The target, an SCP2 domain-containing protein from Actinomycetes: MFTVVFMSSEHVSRMNNLLGSSPDVREACAALDRDYTIAYELHDGPDGGTVHWVLAFDRGTGARFSLEPVRTADLTYVGDWAAAIRTARAARAGEVTGADAFELRGDPSVPDRIADAYRTAQRVATIESELPSC

The starting binder, a 119-residue nanobody numbered sequentially rather than by an antibody scheme: EVQLVESGGGLVQAGGSLRLSCAASGFTYFAYMIGWYRQAPGKQRVVVASIILLMGDLYPDSVKGRFTISRDNAKNTVYLQMNSLKPEDTAVYYCAKVLITGRGSEYHWGQGTQVTVSS

Structure prediction before any mutation:
Amino acid sequence: MFTVVFMSSEHVSRMNNLLGSSPDVREACAALDRDYTIAYELHDGPDGGTVHWVLAFDRGTGARFSLEPVRTADLTYVGDWAAAIRTARAARAGEVTGADAFELRGDPSVPDRIADAYRTAQRVATIESELPSC
Amino acid sequence: EVQLVESGGGLVQAGGSLRLSCAASGFTYFAYMIGWYRQAPGKQRVVVASIILLMGDLYPDSVKGRFTISRDNAKNTVYLQMNSLKPEDTAVYYCAKVLITGRGSEYHWGQGTQVTVSS
């Protein structure tokens, strides 16, 4: 078994396979009051491009990750790719960092509205990954 | 006003387990980052577990496999399960939530709970 790179196409594919086969995820999403999409939009990523890290919650089909941009997410965290990866790397190293600034676009109450569905999806779809270079 | 209260600390023998709780008061929210931190006497505060929104649960190697962060949204409570405890884990443990605002990120800390692991 080989380790996938965080936010890679293979990472998304493997997580979506786990999510798609989970009755718990479908049930948690069905309990939502509506569909939701939450995302990171991370600028200056590999090859200079923008990295989109999108999680959609559909009341009928469950949760799904995507690397494709969405025109309108309910909440987007906009920031710098390298800064986001440094934060994750520092956490894996046990370091308390100055929190990186993100710009929020959308409704900041969304994380509270999706909390149960998100934690269910995370439990089901957690895959060991290596952080990309930055 | 967000307030965080840690509990569950105490004295435990090496090899033992403890579960820490961090109860939040105020409105319920799922912060950008929620974490458990510890500070041993004379040392800097370090992170031992983090939940970062959409980026997963992160642990330093020193505790990975032994510590698990979790959350009960209905109780607005975050937990740290600590197994296979070692004397080196002795510290004051803090929880914190990080909120993203228009002015940047803001840390909100609890007051801490003491964990002492005897050999």
């Amino acid at each position: 078994m080989f380790t996938v790179v965080f936010m890679s196409s293979e990472h998304v594919s493997r997580m979506n396979n786990l999510l798609g086969s989970s009755p718990d995820v479908r049930e948690a999403c069905a309990a939502l009051d509506r569909d939701y999409t939450i995302a990171y939009e991370l600028h200056d990523g590999p090859d200079g491009g923008t990295v989109h890290w999108v999680l959609a919650f559909d009341r009928g089909t469950g949760a799904r990750f995507s690397l494709e941009p969405v025109r309108t997410a309910d909440l987007t965290y906009v920031g710098d790719w390298a800064a986001a990866i440094r934060t994750a790397r520092a956490a894996r190293a046990g370091e308390v960092t100055g929190a990186d600034a993100f710009e929020l676009r959308g409704d900041p109450s969304v994380p509270d509205r999706i909390a149960d569905a998100y934690r269910t999806a995370q439990r089901v779809a957690t895959i060991e990954s290596e952080l990309p270079s930055c | 006003e967000v307030q965080l209260v840690e509990s569950g600390g105490g004295l435990v023998q090496a090899g033992g387990s403890l579960r820490l709780s961090c109860a939040a008061s105020g409105f319920t929210y799922f912060a950008y980052m929620i974490g458990w931190y510890r500070q041993a006497p004379g040392k800097q505060r370090v992170v031992v577990a983090s939940i970062i929104l959409l980026m997963g649960d992160l642990y330093p190697d020193s505790v990975k496999g032994r510590f698990t962060i979790s959350r009960d949204n209905a109780k607005n409570t975050v937990y740290l399960q600590m197994n296979s405890l070692k004397p080196e884990d002795t510290a004051v443990y803090y929880c914190a939530k990080v909120l993203i605002t228009g002015r940047g990120s803001e840390y909100h800390w609890g007051q801490g709970t003491q964990v002492t692991v005897s050999s």

The site spans helices, strands and loops. Binder Tyr32 (CDR1) and Ile100 (CDR3) meet target Tyr77 and Phe102, while CDR2 residues Leu53, Leu54 and Met55 lie among target Phe6, Tyr40, Trp53 and Tyr118. Binder Asp57 forms a salt bridge with target Arg119. All structures and binding effects here come from computation, not measurement.

## Candidate 1

Binder tyrosine 32 goes to isoleucine and leucine 53 to tyrosine. Tyr32 touches target Tyr40, Tyr77 and Phe102, and Leu53 rests against target Ile38, Tyr77 and Tyr118. The pair compromises predicted affinity. No reliable binding pose emerges, so disturbed aromatic packing is only a guess.

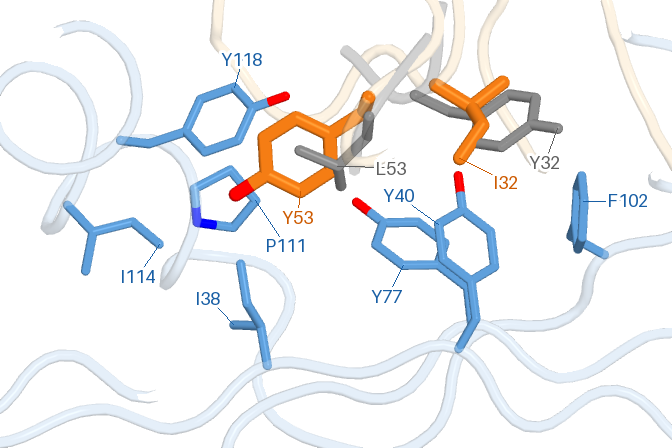
Tyrosine 32 to isoleucine and leucine 53 to tyrosine, with old side chains gray, new ones orange, and target residues including Tyr40, Tyr77 and Tyr118 blue. Dashes in these pictures mark polar contacts in a single prediction; the discussion ignores those that don't recur across predictions.

## Candidate 2

Tyrosine 29 (CDR1), which grazes target Asp112, goes to phenylalanine, and tyrosine 59 (CDR2), which grazes target Ala91 and Arg92, to aspartate. The thing to know is that this greatly weakens the modelled interaction. The complex is uncertain, and such light original contacts don't explain the loss.

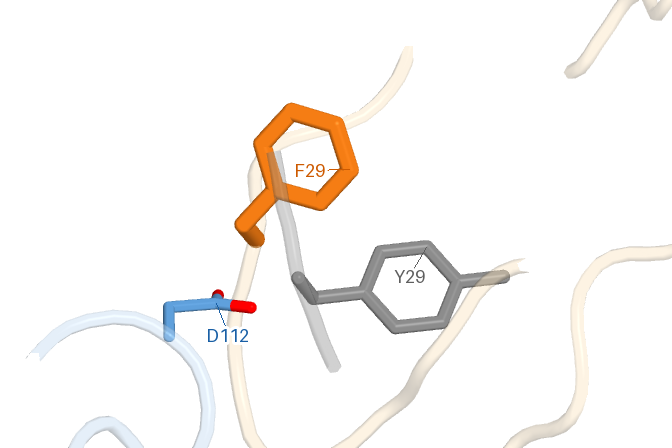
Tyrosine 29 to phenylalanine beside target Asp112.

## Candidate 3

In CDR2, serine 50 goes to tryptophan and tyrosine 59 to leucine. Both old residues brush target Ala91. Swapping these in is predicted to leave a much weaker binder. It has no dependable pose, possibly because tryptophan lacks room.

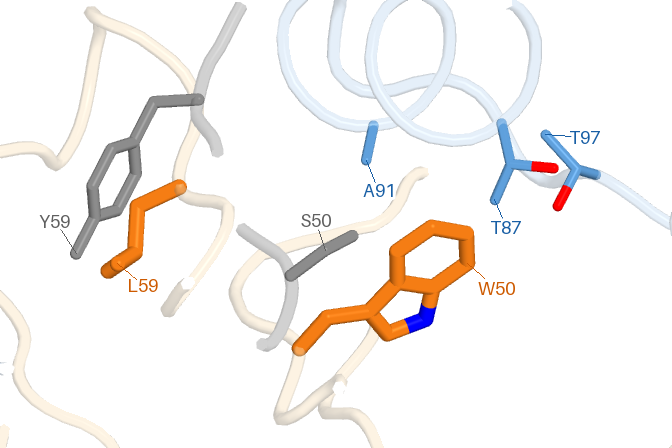
Serine 50 to tryptophan and tyrosine 59 to leucine, with target Thr87, Ala91 and Thr97.

## Candidate 4

Tyrosine 32, on the target's aromatic patch, goes to arginine, and leucine 58 (CDR2), against target Ala88, Ala91 and Arg92, to tyrosine. Computed affinity turns out far lower. The binder can't be placed with confidence, though burying a charge among aromatic rings is a plausible cost.

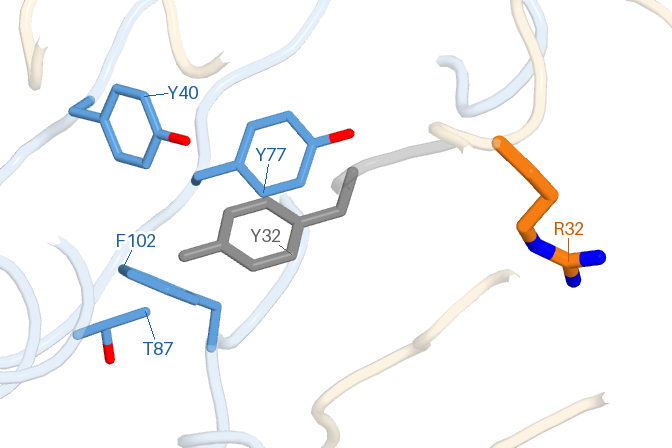
Tyrosine 32 to arginine, laid onto the earlier pose, with target Tyr40, Tyr77 and Phe102.

## Candidate 5

In CDR3, isoleucine 100 goes to valine and arginine 103 to lysine. Ile100 touches target Tyr77, Phe102 and Leu104, while Arg103 has no lasting partner. The modelled complex binds more tightly than the starting one, so both substitutions carry forward as the current lead. Valine keeps the same partners with one carbon fewer and lysine stays free, so the contacts don't explain the gain.

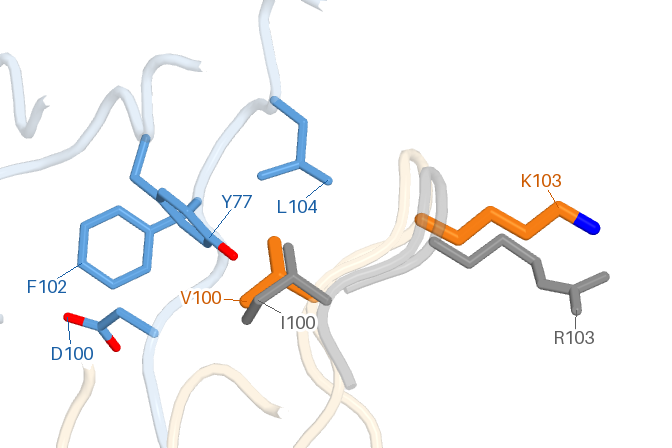
Isoleucine 100 to valine and arginine 103 to lysine, with target Tyr77, Phe102 and Leu104.

## Candidate 6

Tyrosine 29 goes to histidine, leucine 53 to tyrosine and glycine 56 (CDR2) to histidine. In the current lead, Tyr29 touches target Ser109 and Asp112, Leu53 touches target Tyr77 and Tyr118, and Gly56 skims target Gln122. The combination severely compromises predicted affinity. No trustworthy pose results, perhaps because two larger side chains crowd CDR2.

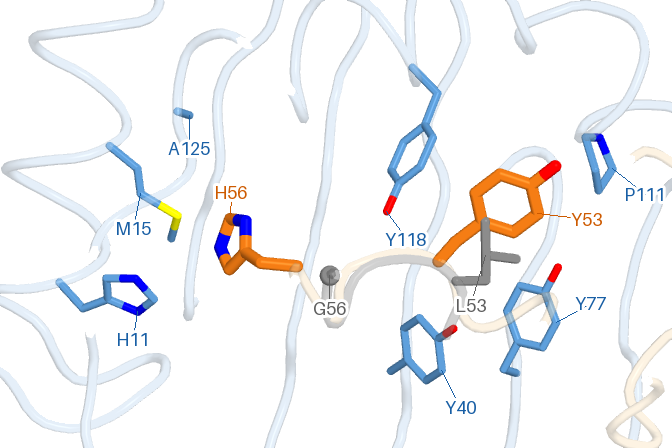
Leucine 53 to tyrosine and glycine 56 to histidine, with target Tyr40, Tyr77 and Tyr118.

## Candidate 7

Tyrosine 29, against target Ser109 and Asp112, goes to serine, and leucine 53, against target Tyr77 and Tyr118, to phenylalanine. The point here is that the predicted interaction weakens. Phe53 keeps leucine's partners and adds target Ile38, but Ser29 hardly reaches target Asp112, and binder Tyr32 loses target Tyr77. Either substitution could be responsible.

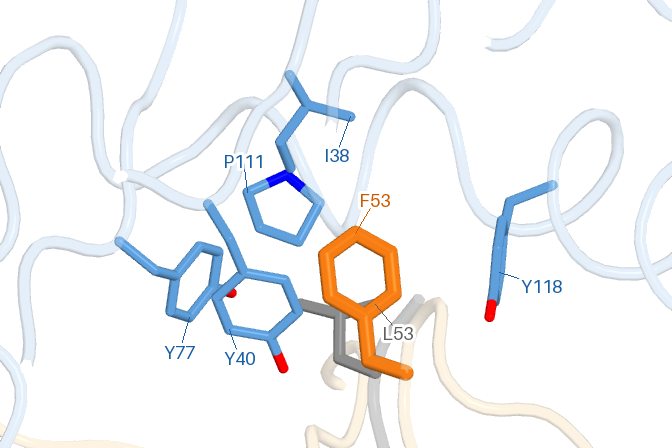
Leucine 53 to phenylalanine among target Ile38, Tyr40, Tyr77 and Tyr118.

## Candidate 8

Phenylalanine 30 (CDR1) goes to methionine, leucine 53 to tryptophan and methionine 55 to threonine. Phe30 and Leu53 share target Tyr118, and Met55 touches target Phe6 and Tyr40. These swaps are expected to leave a far weaker binder. Its placement is unresolved, but excess bulk at 53 and lost hydrophobic surface at 55 are both suspects.

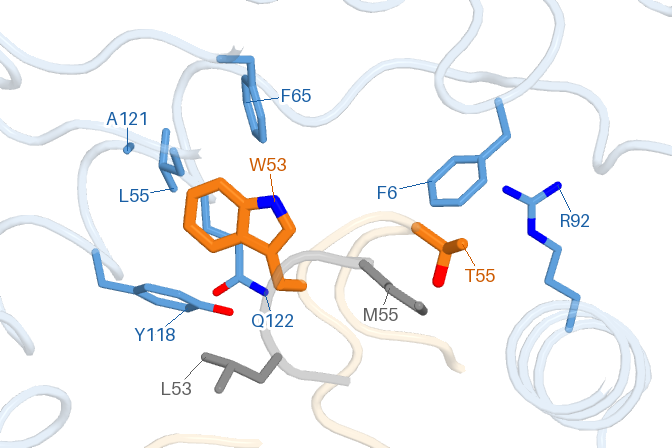
Leucine 53 to tryptophan and methionine 55 to threonine, with target Phe6, Phe65 and Tyr118.

## Candidate 9

Phenylalanine 30, on target Pro111 and Tyr118, goes to asparagine, and tyrosine 107 (CDR3), hydrogen-bonded to the target Thr97 backbone, to glutamate. Predicted affinity turns out much lower. There is no reliable structure to inspect, though losing that hydrogen bond may contribute.

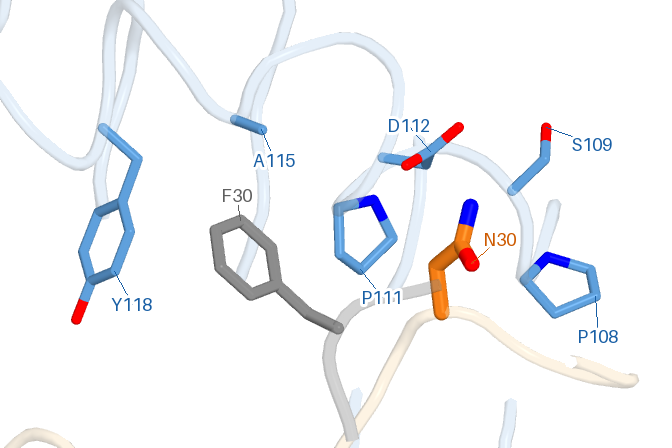
Phenylalanine 30 to asparagine, laid onto the earlier pose, with target Pro111, Asp112 and Tyr118.

## Candidate 10

Tyrosine 29 and phenylalanine 30 both go to asparagine, and leucine 58 to glutamine. The two rings cover target Ser109, Pro111, Asp112 and Tyr118, and Leu58 touches target Ala88, Ala91 and Arg92. This variant is predicted to bind more tightly than the current lead, and all three substitutions carry forward.

Both asparagines make backbone hydrogen bonds to target Asp112, and Asn30 still touches target Pro111. Gln58 stays against target Ala91 and Arg92 and adds a hydrogen bond to the arginine. Polar amides probably suit these charged patches, though no single substitution can take the credit. Since Asn30 is acceptable here, suspicion in candidate 9 shifts toward Glu107.

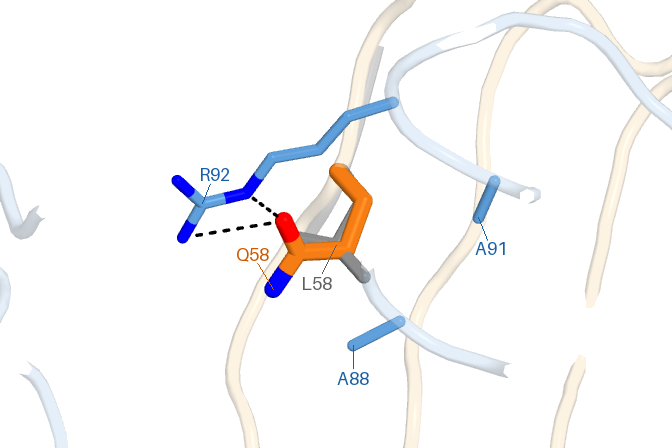
Leucine 58 to glutamine beside target Ala88, Ala91 and Arg92.

## Candidate 11

Tyrosine 32, now touching target Tyr40 and Phe102, goes to leucine, and glutamine 58, bonded to target Arg92, to tyrosine. Together they sharply compromise computed affinity. Leu32 reaches all of the patch formed by target Tyr40, Tyr77 and Phe102, and Tyr58 bonds to the target Arg92 backbone. However, binder framework Val47 loses its backbone hydrogen bond with target Gly94, so the ring at 58 may displace that edge of the interface.

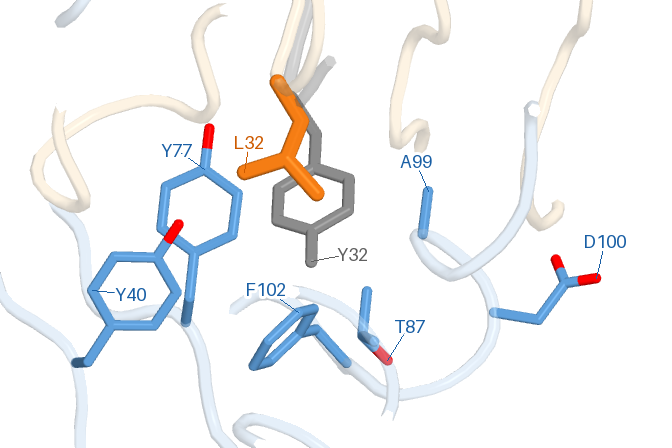
Tyrosine 32 to leucine among target Tyr40, Tyr77, Ala99 and Phe102.

## Candidate 12

Tyrosine 32, on target Tyr40 and Phe102, goes to phenylalanine, and isoleucine 51 (CDR2), brushing target Arg119 and Gln122, to asparagine. What matters is that the modelled interaction weakens greatly. No convincing pose appears. Phenylalanine removes only a hydroxyl, so the polar residue at 51 may be unsettling CDR2.

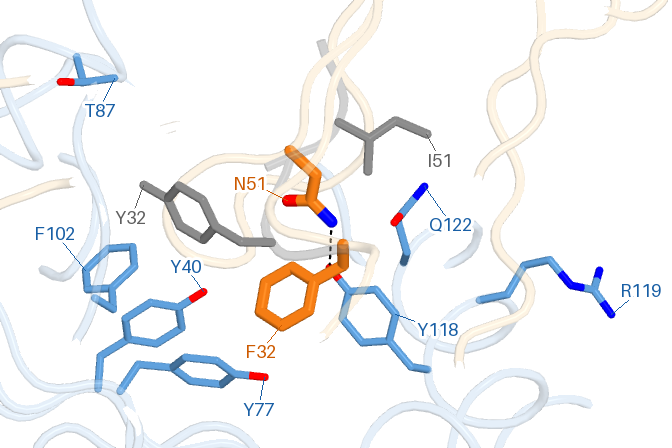
Tyrosine 32 to phenylalanine and isoleucine 51 to asparagine, with target Tyr40, Phe102, Arg119 and Gln122.

## Candidate 13

Tyrosine 59, lightly touching target Ala91 and Arg92, goes to arginine, and tyrosine 107, bonded to target Thr97, to tryptophan. Swapping these in leaves a much weaker predicted binder. Arg59 remains peripheral, while Trp107 leans on target Val96 without the hydrogen bond. That fits a role for the Tyr107 hydroxyl, although every replacement of Tyr59 so far also accompanies a large loss.

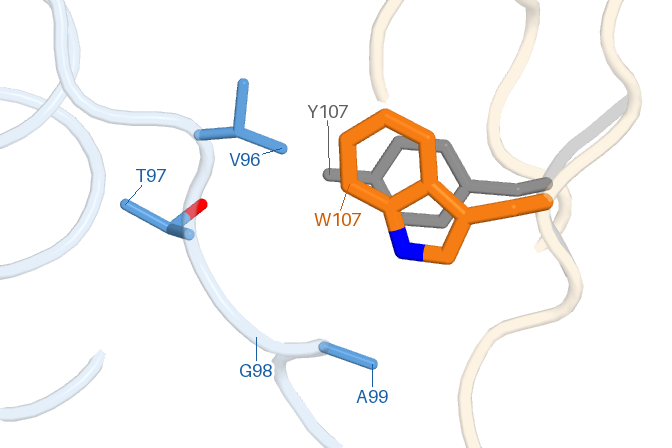
Tyrosine 107 to tryptophan beside target Val96 and Thr97.

## Candidate 14

Methionine 33 (CDR1), grazing target Thr87, goes to isoleucine, and methionine 55, on target Phe6 and Tyr40, to phenylalanine. Predicted affinity turns out higher, and both substitutions join the current lead.

Ile33 remains marginal, but Phe55 nestles among target Phe6, Ala84, Ile85, Ala88 and Leu131. The backbone of binder Leu53 also trades its hydrogen bond with target Tyr40 for bonds to Tyr118 and Gln122. A rigid ring filling a hydrophobic pocket is the likeliest explanation, though it isn't tested alone.

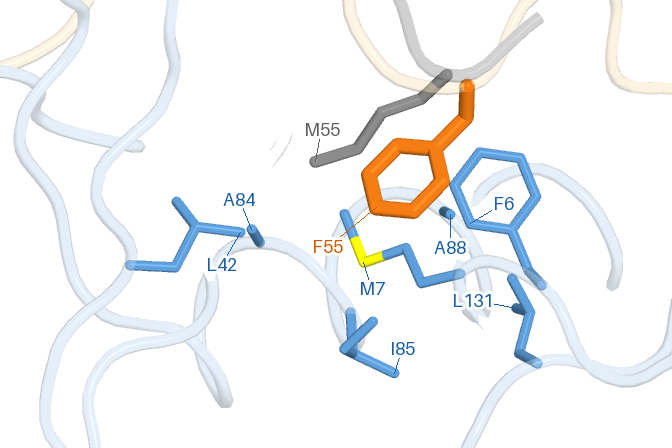
Methionine 55 to phenylalanine among target Phe6, Ala84, Ile85, Ala88 and Leu131.

## Candidate 15

Phenylalanine 55, in that pocket, goes to valine, and glycine 102 (CDR3), paired backbone to backbone with target Phe102, to lysine. The modelled complex binds far less tightly than the current lead. Val55 reaches only target Phe6, and Lys102 has no stable contact. An underfilled pocket and the lost pairing could both contribute.

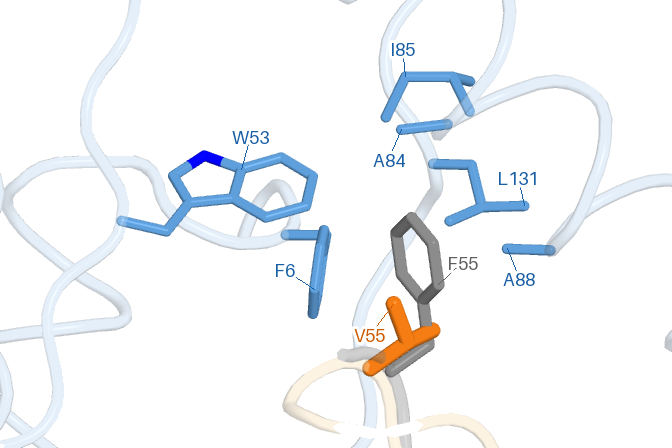
Phenylalanine 55 to valine, with target Phe6, Ile85 and Leu131.

## Candidate 16

Tyrosine 32, now touching only target Phe102, goes to leucine, and glutamate 106 (CDR3), without a steady partner, to serine. The pair roughly spares predicted affinity, and the current lead stays. Leu32 meets target Tyr40, Tyr77 and Phe102, and Ser106 grazes target Ala99, but binder Phe55 loses target Ile85. Gains and losses may cancel. This tolerance of Leu32 points toward Tyr58 as the problem in candidate 11.

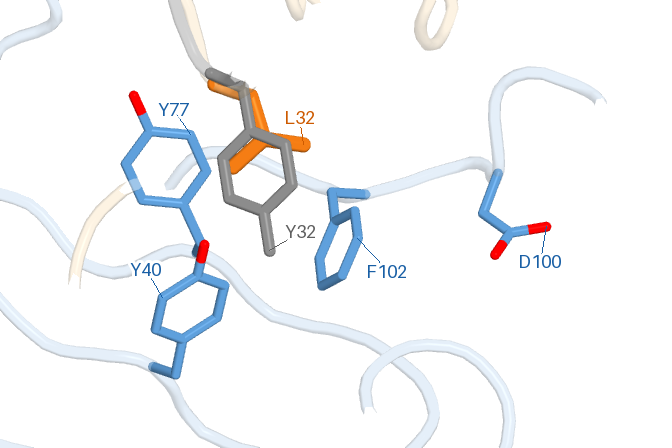
Tyrosine 32 to leucine, with target Tyr40, Tyr77 and Phe102.

## Candidate 17

Tyrosine 32, on target Phe102, goes to leucine, pocket-bound phenylalanine 55 to tryptophan, and glycine 56, near target Gln122, to threonine. The thing to know is that the predicted interaction weakens drastically. The binding geometry is uncertain. Since Leu32 can be tolerated, an oversized ring at 55 or lost flexibility at 56 is more likely responsible.

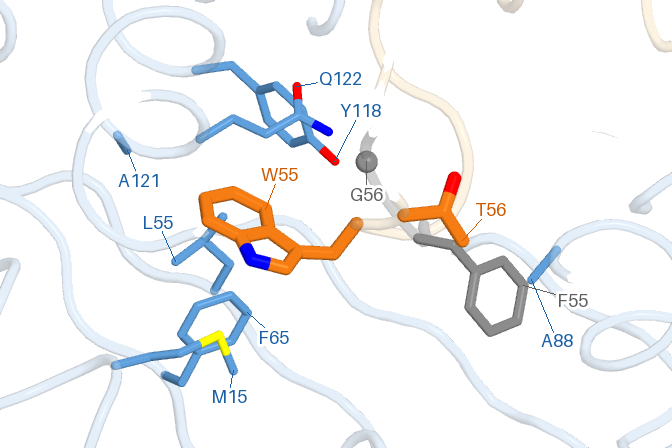
Phenylalanine 55 to tryptophan and glycine 56 to threonine, with target Phe65, Ala88, Tyr118 and Gln122.

## Candidate 18

Asparagine 29, whose backbone bonds to target Asp112, and serine 105 (CDR3), skimming target Gly98, Ala99 and Asp100, both go to aspartate. Computed affinity turns out far lower. No credible pose emerges, but each new carboxylate would sit near a target aspartate, suggesting repulsion.

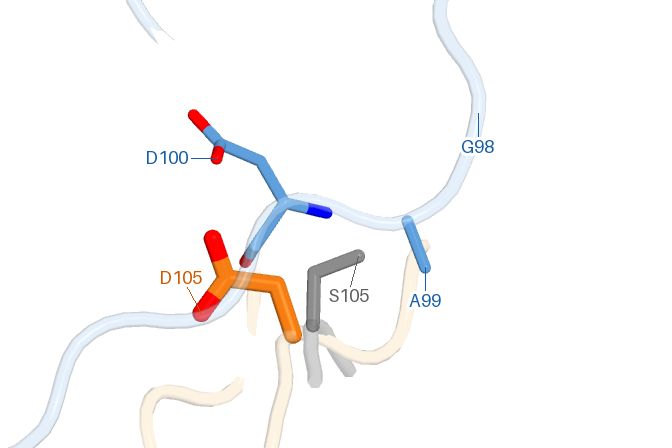
Serine 105 to aspartate, laid onto the earlier pose, with target Gly98, Ala99 and Asp100.

## What this target wants

The best design is candidate 14, predicted to bind far better than the start. It carries Asn29, Asn30, Ile33, Phe55, Gln58, Val100 and Lys103.

Its sequence: EVQLVESGGGLVQAGGSLRLSCAASGFTNNAYIIGWYRQAPGKQRVVVASIILLFGDQYPDSVKGRFTISRDNAKNTVYLQMNSLKPEDTAVYYCAKVLVTGKGSEYHWGQGTQVTVSS

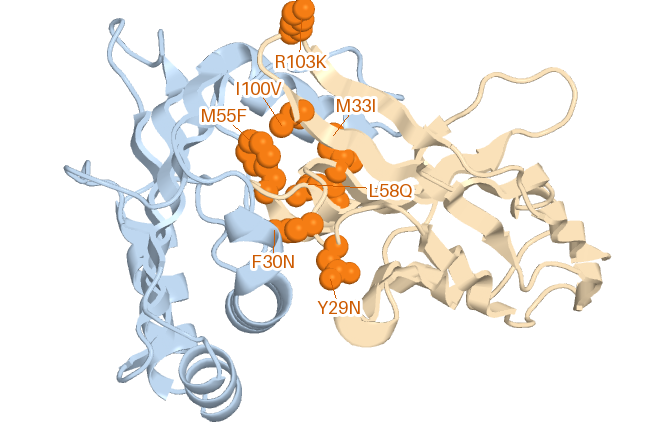
The whole final complex, target pale blue and binder pale orange, with side chains that differ from the start as orange spheres.

The predictions favor a hydrophobic CDR2 of the proper size: Leu53 against target Tyr77 and Tyr118, Leu54 against target Met7, Tyr40 and Trp53, and Phe55 in the pocket by target Phe6. Binder Val100 and either tyrosine or leucine at 32 cover target Phe102.

Around that core, they favor neutral amides at binder positions 29, 30 and 58. The best design also keeps Asp57 paired with target Arg119, Asn73 bonded to target Asp116, and Val47, Gly102 and Tyr107 bonded to the target backbone.

Because substitutions come in groups, the warnings are provisional. The predictions disfavor aromatics at binder position 53, tyrosine at 58, small residues or tryptophan at 55, acidic residues beside target Asp100 and Asp112, and replacing binder Gly56, Tyr59, Gly102 or Tyr107.